Student: The target is the ribosomal silencing factor RsfS from Megalodesulfovibrio gigas: MTHTQHKYNAMPFDEKARLLAARLHDKQADEPIGLILRGRSAATDAMLIATAKTQRHAQALADAVTELAREQNLEVLGVEGYKAGQWVLMDLNDVLVHIFTGDMRRLFNLEGLWLQVPRMDLALPDSSRPAAPESAQSTQDTQDAQDADA

The starting minibinder is: RRTFRRMFNLLFSMYDLSEEEEEEVEEMIEEIFEEVEEIFELMEEEADDEDDDDDDDEEEESSSEAILAAKGKVQNKFNGLQKYLEKIASQ

Predicted starting complex, target first:
């Protein structure tokens, strides 16, 4: 006779991150992004970062993540920072979820620490992507102004 | 705390740090963590104390100024850490 434990859902990390990001987006989180971390550490394969509008919103987003994890039978290994609601960190094993208020996200600039890692395509629907690195449009390469004859 | 520590251990895994570099980074992180905890405590107090009342007994403790100063310290230390790691990663 043997006792066999049922395992948690062995969802691949990229599918897990996309489901989490979709739930965060549906709950109005701002600017969710995913960073792919595999290749160096075996502990975590991806990091999701999203912004909450207020402390209460950060708590609500964390609740939504917990609920999604239960619906999908995903393991949640830890939650930190929930009470303060300024930076909630949730460990879903191979995916770490960070929910920041806007001030805290700018203060830590986590994206700047990992600029060199690839971003995950979260496949969010036609939301107006914020990426507004508005620098690009106008272009006038001044190369034609070469009156080399002055 | 335990989850934050896991995140910092991940940084060590992603960069090839010498023993001296690890020690320095760990010290920077500990200082940042202490300031962040203080920010969280100050912000919790401010949220509970919005009760108002103005006995002016505590205007010199202006929590908003303390929070701002602590944020500035965190930002400076984090910027120094980021530059340090960037230098290592760019070799």
């Amino acid at each position: 006779m043997t006792h066999t434990q049922h395992k948690y859902n062995a969802m691949p990390f990229d599918e897990k991150a996309r489901l989490l990001a979709a739930r965060l987006h549906d709950k109005q989180a701002d600017e969710p992004i995913g960073l792919i971390l595999r290749g160096r550490s075996a502990a975590t394969d991806a990091m999701l970062i999203a912004t909450a509008k207020t402390q209460r919103h950060a708590q609500a987003l964390a609740d939504a993540v917990t609920e999604l994890a239960r619906e999908q039978n995903l393991e949640v290994l830890g939650v930190e920072g929930y009470k303060a609601g300024q930076w909630v960190l949730m460990d879903l094993n191979d995916v770490l979820v960070h929910i920041f208020t806007g001030d805290m996200r700018r203060l830590f600039n986590l994206e700047g620490l990992w600029l060199q890692v690839p971003r995950m395509d979260l496949a969010l629907p036609d939301s107006s992507r914020p990426a507004a690195p508005e620098s690009a449009q106008s272009t006038q390469d001044t190369q034609d102004a070469q009156d080399a004859d002055a | 705390r335990r989850t934050f520590r896991r995140m910092f251990n991940l940084l060590f895994s992603m960069y090839d740090l010498s023993e001296e570099e690890e020690e320095e980074v760990e010290e920077m992180i500990e200082e940042i963590f202490e300031e962040v905890e203080e920010i969280f405590e100050l912000m919790e107090e401010e949220a509970d104390d919005e009760d108002d009342d103005d006995d002016d007994d505590e205007e010199e403790e202006s929590s908003s100024e303390a929070i701002l100063a602590a944020k500035g310290k965190v930002q400076n230390k984090f910027n120094g850490l980021q530059k340090y790691l960037e230098k290592i990663a760019s070799q």

Where is the site?

Tutor: It spans target strands carrying E80, W87, L89 and D91, a helical stretch from D103 to L113, and nearby loops. All the structures and binding changes here are predictions from a computational model, not measurements.

Student: What do the binder substitutions L10E, D16E and K71R do?

Tutor: The starting design has no reliable placement on the target, so the old residues have no known partners. Predicted affinity is essentially unchanged. This design cannot be placed either, and the start remains the current lead.

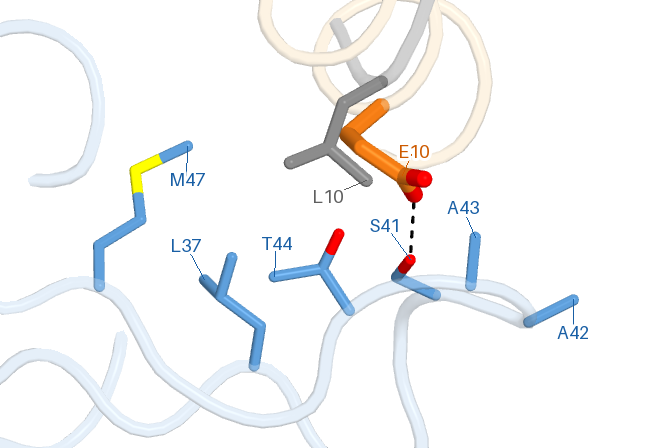
L10E near target L37, T44 and M47, with the old side chain gray, the new one orange and target residues blue. These views use one predicted model apiece and draw its polar contacts as dashes; the text goes by what most predictions agree on, which may be fewer bonds.

Student: And T3A, M7I and Q82S?

Tutor: These helix residues also lack assignable contacts. Again predicted affinity holds level. The binding position stays uncertain, and none is kept.

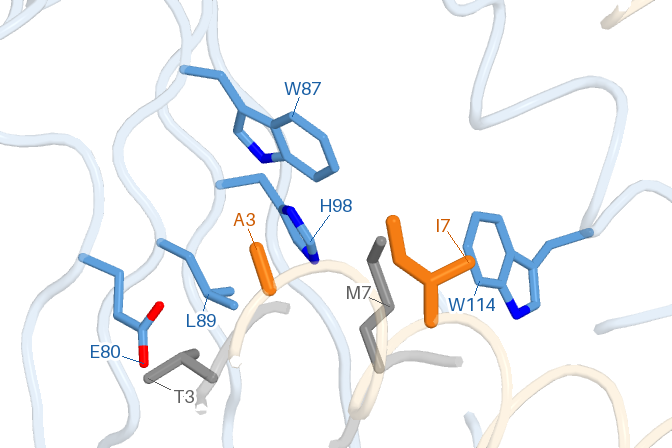
T3A and M7I with target E80, W87 and L89.

Student: What about L11M with F78Q?

Tutor: They sit in helices 1 and 3, with no established partners. Predicted affinity hardly moves, so the start stays. A pose does emerge, with M11 against target L110, L113 and W114, and Q78 touching target F108 and hydrogen bonding to its backbone. Those contacts bring no evident gain.

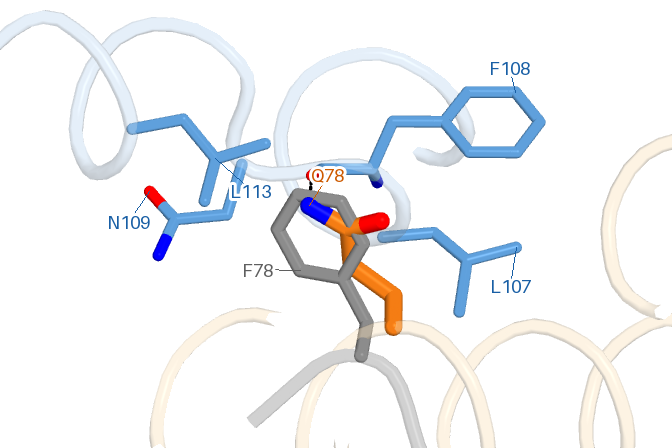
F78Q with target L107, F108 and L113.

Student: What does M14V do?

Tutor: M14, in helix 1, likewise has no dependable contacts. Predicted affinity increases, making this the current lead. The binder now has a defined pose, with V14 against target W114 and V117. A compact hydrophobic side chain probably suits that patch better than long, flexible methionine.

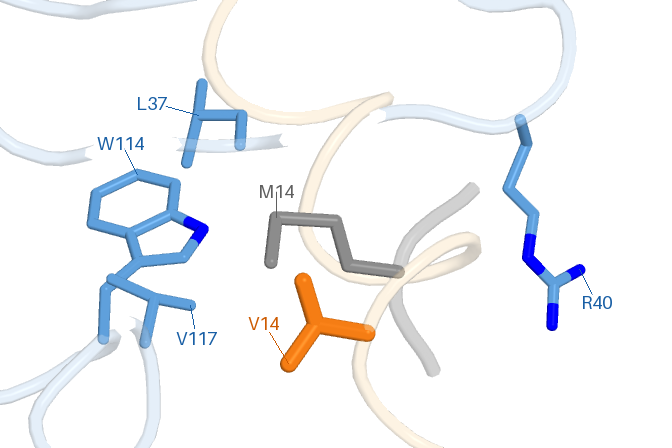
M14V with target R40, W114 and V117.

Student: How about F8L, L10E and A89R?

Tutor: In helix 1, F8 grazes target L113 and L10 rests on target L37 and T44. In helix 3, A89 brushes target Q116. Together the substitutions decrease predicted affinity and are dropped. L8 has no lasting contact, E10 adds target W114 and hydrogen bonds to T44, and R89 hydrogen bonds to Q116. Elsewhere, contacts with target R40, G81 and H98 disappear. Putting a charge among hydrophobic groups at position 10 may be costly, but that effect isn't isolated.

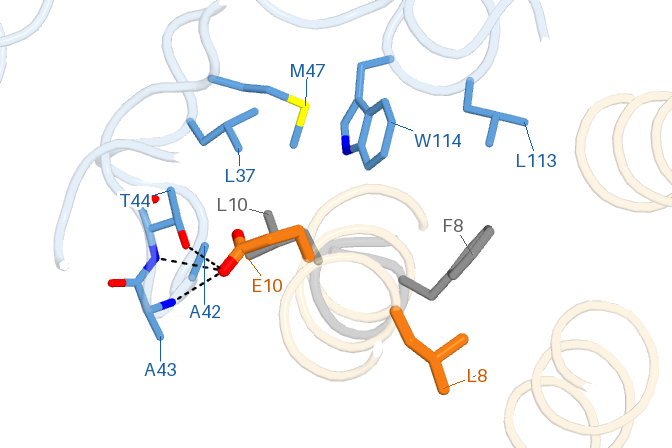
L10E and F8L with target L37, T44 and L113.

Student: What happens with R6K?

Tutor: R6, in helix 1, forms a salt bridge with target D91 and hydrogen bonds to target T44 and the backbone of N93. Lysine gives an increase in predicted affinity and is kept. It gives up T44, retains the other bonds, and lies against target D91 and L96. Binder V14 also gains target R40, and Y15 gains target Q116. The slimmer side chain may fit more closely while supplying the same charge.

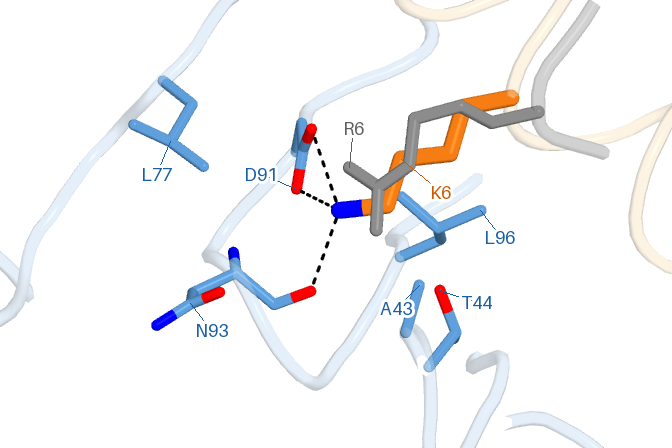
R6K with target T44, D91, N93 and L96.

Student: And K6R with Y15V?

Tutor: K6 makes the contacts just described. Y15, in the loop after helix 1, touches target Q116 and hydrogen bonds to the backbone of target L113. Predicted affinity decreases sharply, so the current lead stands. No trustworthy pose remains. The previous lead had a pose with R6 and differs from this design only at position 15, which suggests that the tyrosine helps anchor the binder.

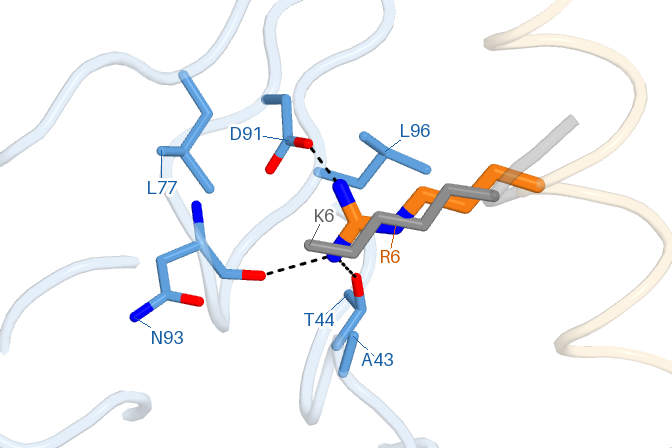
K6R with target D91, N93 and L96.

Student: What does F8Y do?

Tutor: F8 only skims target L113. Adding the hydroxyl decreases predicted affinity, and F8 stays. Y8 has no persistent partner. Other binder residues gain contacts with target E80, W87 and F108 while losing L96, G81 and A84. The interface may shift, though the contacts give no clear cause.

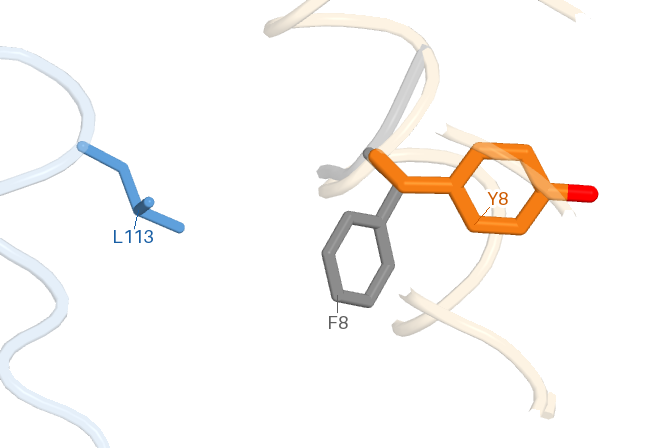
F8Y beside target L113.

Student: What about T3Y?

Tutor: T3, early in helix 1, lies against target E80, L89 and D91, with a backbone hydrogen bond to E80. The result is a decrease in predicted affinity, so it is discarded. Y3 reaches target W87 but loses D91 and the backbone bond. Binder K6 also loses its packing against D91 and its bond to target N93. Despite gains elsewhere, the ring seems too bulky for this spot.

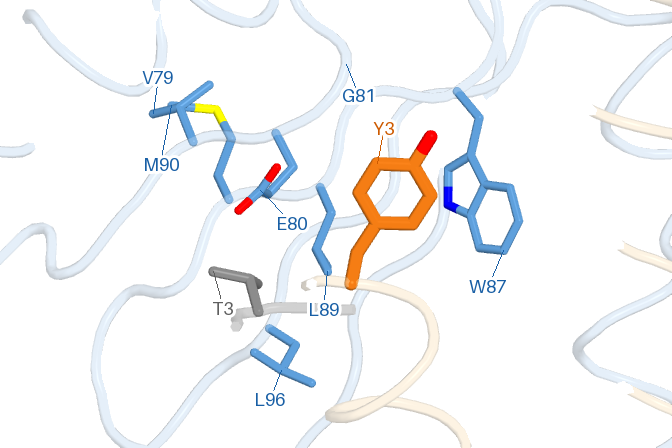
T3Y with target E80, W87 and L89.

Student: And T3V?

Tutor: It replaces the same threonine, beside target E80, L89 and D91. Predicted affinity increases, and this becomes the current lead. V3 keeps those contacts and the backbone bond and adds target G78, although binder M43 leaves target A84. Valine has threonine's branched shape with a methyl replacing the hydroxyl, so it probably adds hydrophobic contact without tyrosine's crowding.

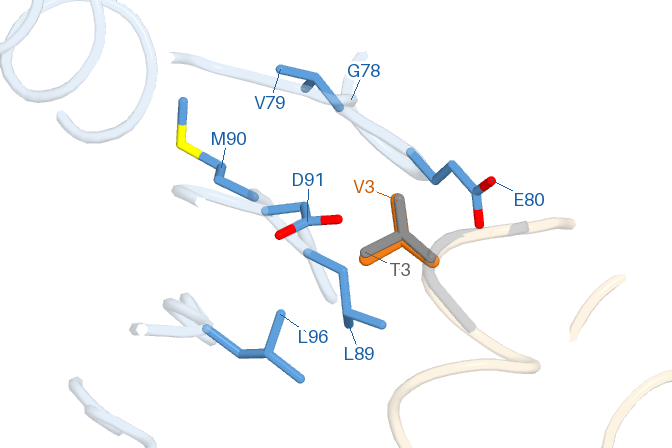
T3V with target G78, E80, L89 and D91.

Student: How do A47I, V74A and F78M fare?

Tutor: A47, in helix 2, has no regular partner. In helix 3, V74 touches target F108, and F78 touches target W87, F108 and L113. The combination increases predicted affinity, and all are carried forward. I47 reaches target Q55 and K83, A74 retains F108, and M78 retains F108 and L113. Binder Q82 loses target G112. Longer reach at 47 or less bulk around F108 could be responsible, but their shares can't be separated.

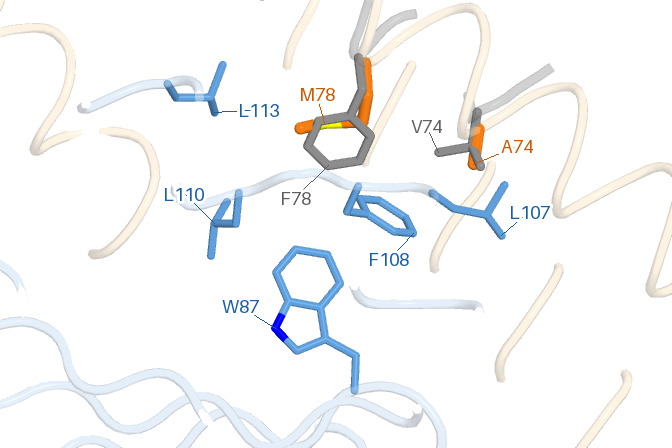
F78M and V74A with target W87, F108 and L113.

Student: What about L11M, I32M and K71I?

Tutor: L11 sits against target L113 and W114, and I32, in helix 2, just reaches target F108. K71, in helix 3, forms a salt bridge with target D103, hydrogen bonds to Q86, and touches M104 and L107. There is a large decrease in predicted affinity, and none is kept. M11 retains its partners, M32 has no stable contact, and I71 keeps only M104. Binder F4 also loses its backbone bond to target E80. Losing the lysine's polar contacts is a plausible cause, though the other substitutions may contribute.

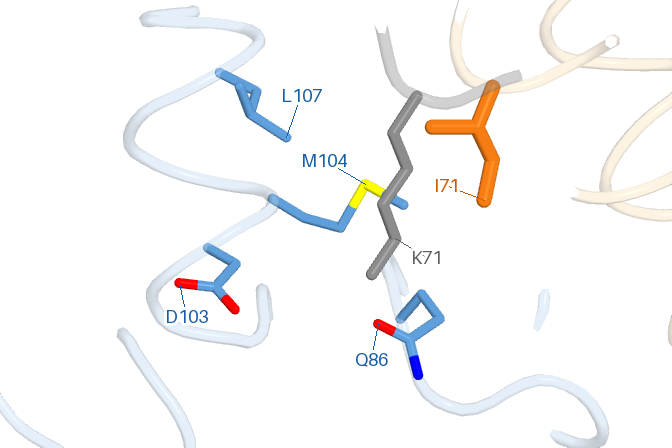
K71I with target Q86, D103, M104 and L107.

Student: And V36I with N79V?

Tutor: V36, in helix 2, meets target W87 and F108, while N79, in helix 3, has no consistent target contact. Predicted affinity increases, so both join the current lead. I36 touches the same rings, and V79 stays off the interface. Binder M7 gains target L89, and V14 loses target R40. Isoleucine may fill the space by the rings better, or V79 may act indirectly.

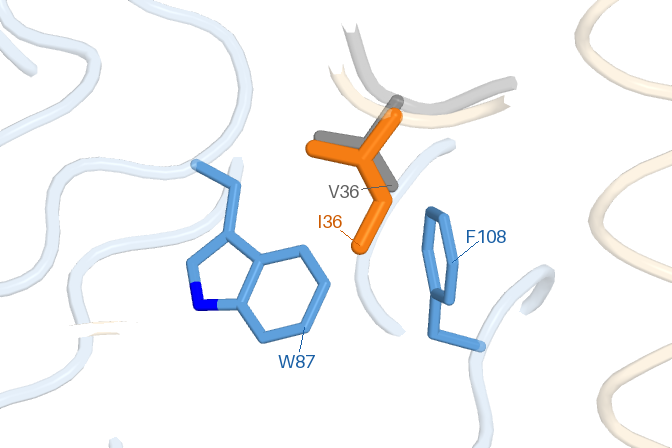
V36I with target W87 and F108.

Student: What does L11A do?

Tutor: L11 contacts target L113 and W114 from helix 1. With alanine, predicted affinity decreases steeply, and leucine stays. A11 touches only W114. Binder M78 also loses target L113, M7 loses target L89, and I39 loses target M104. A methyl group is probably too short to fill this hydrophobic patch, loosening the packing around it.

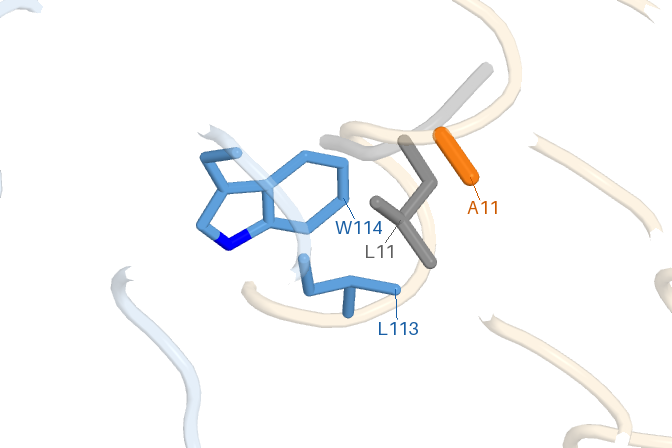
L11A with target L113 and W114.

Student: How about A69V?

Tutor: A69, in helix 3, makes no sustained target contact. Predicted affinity stays about the same, as does the current lead. V69 doesn't engage the target either, which probably explains why.

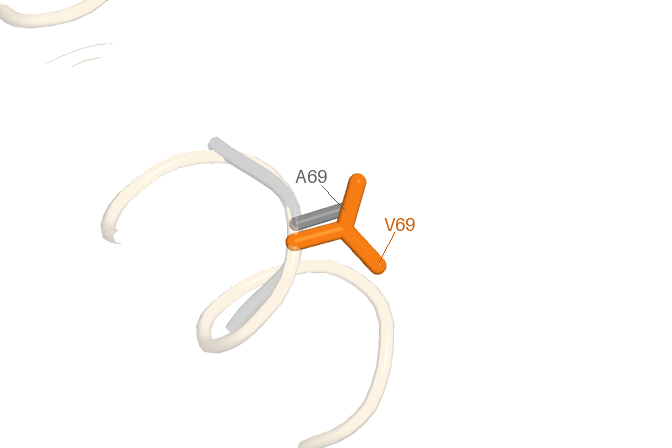
A69V, with no target residue near enough to draw.

Student: And L11A with Q75K?

Tutor: L11 has target L113 and W114 as partners, and Q75, in helix 3, leans on target L107. This pair decreases predicted affinity greatly and is set aside. A11 only grazes W114, while K75 keeps L107. L11A alone brings a large drop, so it probably accounts for this one, with no sign of rescue by the lysine.

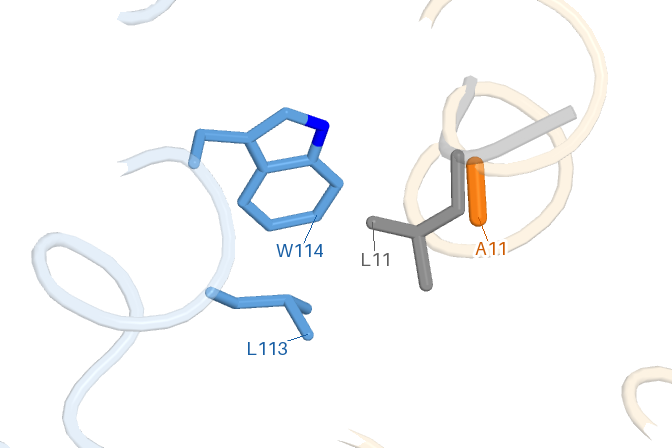
L11A beside target L113 and W114.

Student: What about K6S, L10F and E44D?

Tutor: K6 engages target D91, N93 and L96, and L10 touches target L37, T44 and M47. Binder E44, in helix 2, lies along target K83 and A84. Predicted affinity decreases markedly, leaving the current lead in place. The binder can no longer be positioned reliably. Serine cannot form the salt bridge, phenylalanine may crowd its neighbors, and aspartate has less reach, but any of these could be the cause.

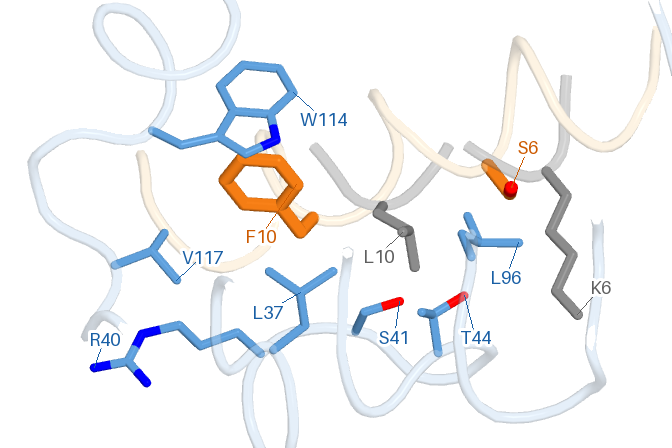
L10F and K6S with target L37, T44 and L96.

Student: Which design is best overall?

Tutor: The one carrying T3V, R6K, M14V, V36I, A47I, V74A, F78M and N79V. Its predicted affinity is far above the start's, and its interface is modelled with confidence.

Its sequence is: RRVFRKMFNLLFSVYDLSEEEEEEVEEMIEEIFEEIEEIFELMEEEIDDEDDDDDDDEEEESSSEAILAAKGKAQNKMVGLQKYLEKIASQ

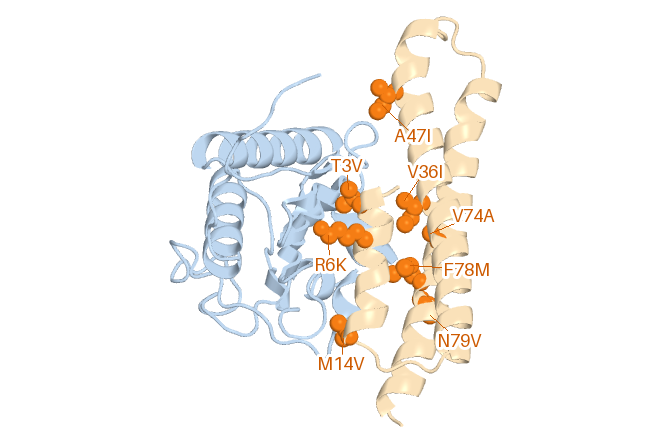
The final complex, with the target pale blue, the binder pale orange and side chains that differ from the start as orange spheres.

Student: So what does this target want from a binder?

Tutor: The predictions favor a mostly hydrophobic face held by a few polar anchors. Helix 1 begins with backbone hydrogen bonds to target E80, and binder F4 and M7 cover target W87 and L89. Single substitutions support compact valines at binder positions 3 and 14, a leucine-sized side chain at 11 against target L113 and W114, and lysine at 6 beside target D91. Tyrosine at 15 also appears important, bonding to the target backbone.

Evidence from combined substitutions is less specific. It favors leucine at binder position 10, isoleucine at 36 against target W87 and F108, isoleucine at 47 reaching target Q55, alanine at 74 and methionine at 78 around target F108, and lysine at 71 paired with target D103.

The predictions argue against tyrosine at binder positions 3 or 8, shortening 11 or 15, and, more tentatively, removing the positive charge at 6 or 71. Added hydrogen bonds do not by themselves mean higher predicted affinity.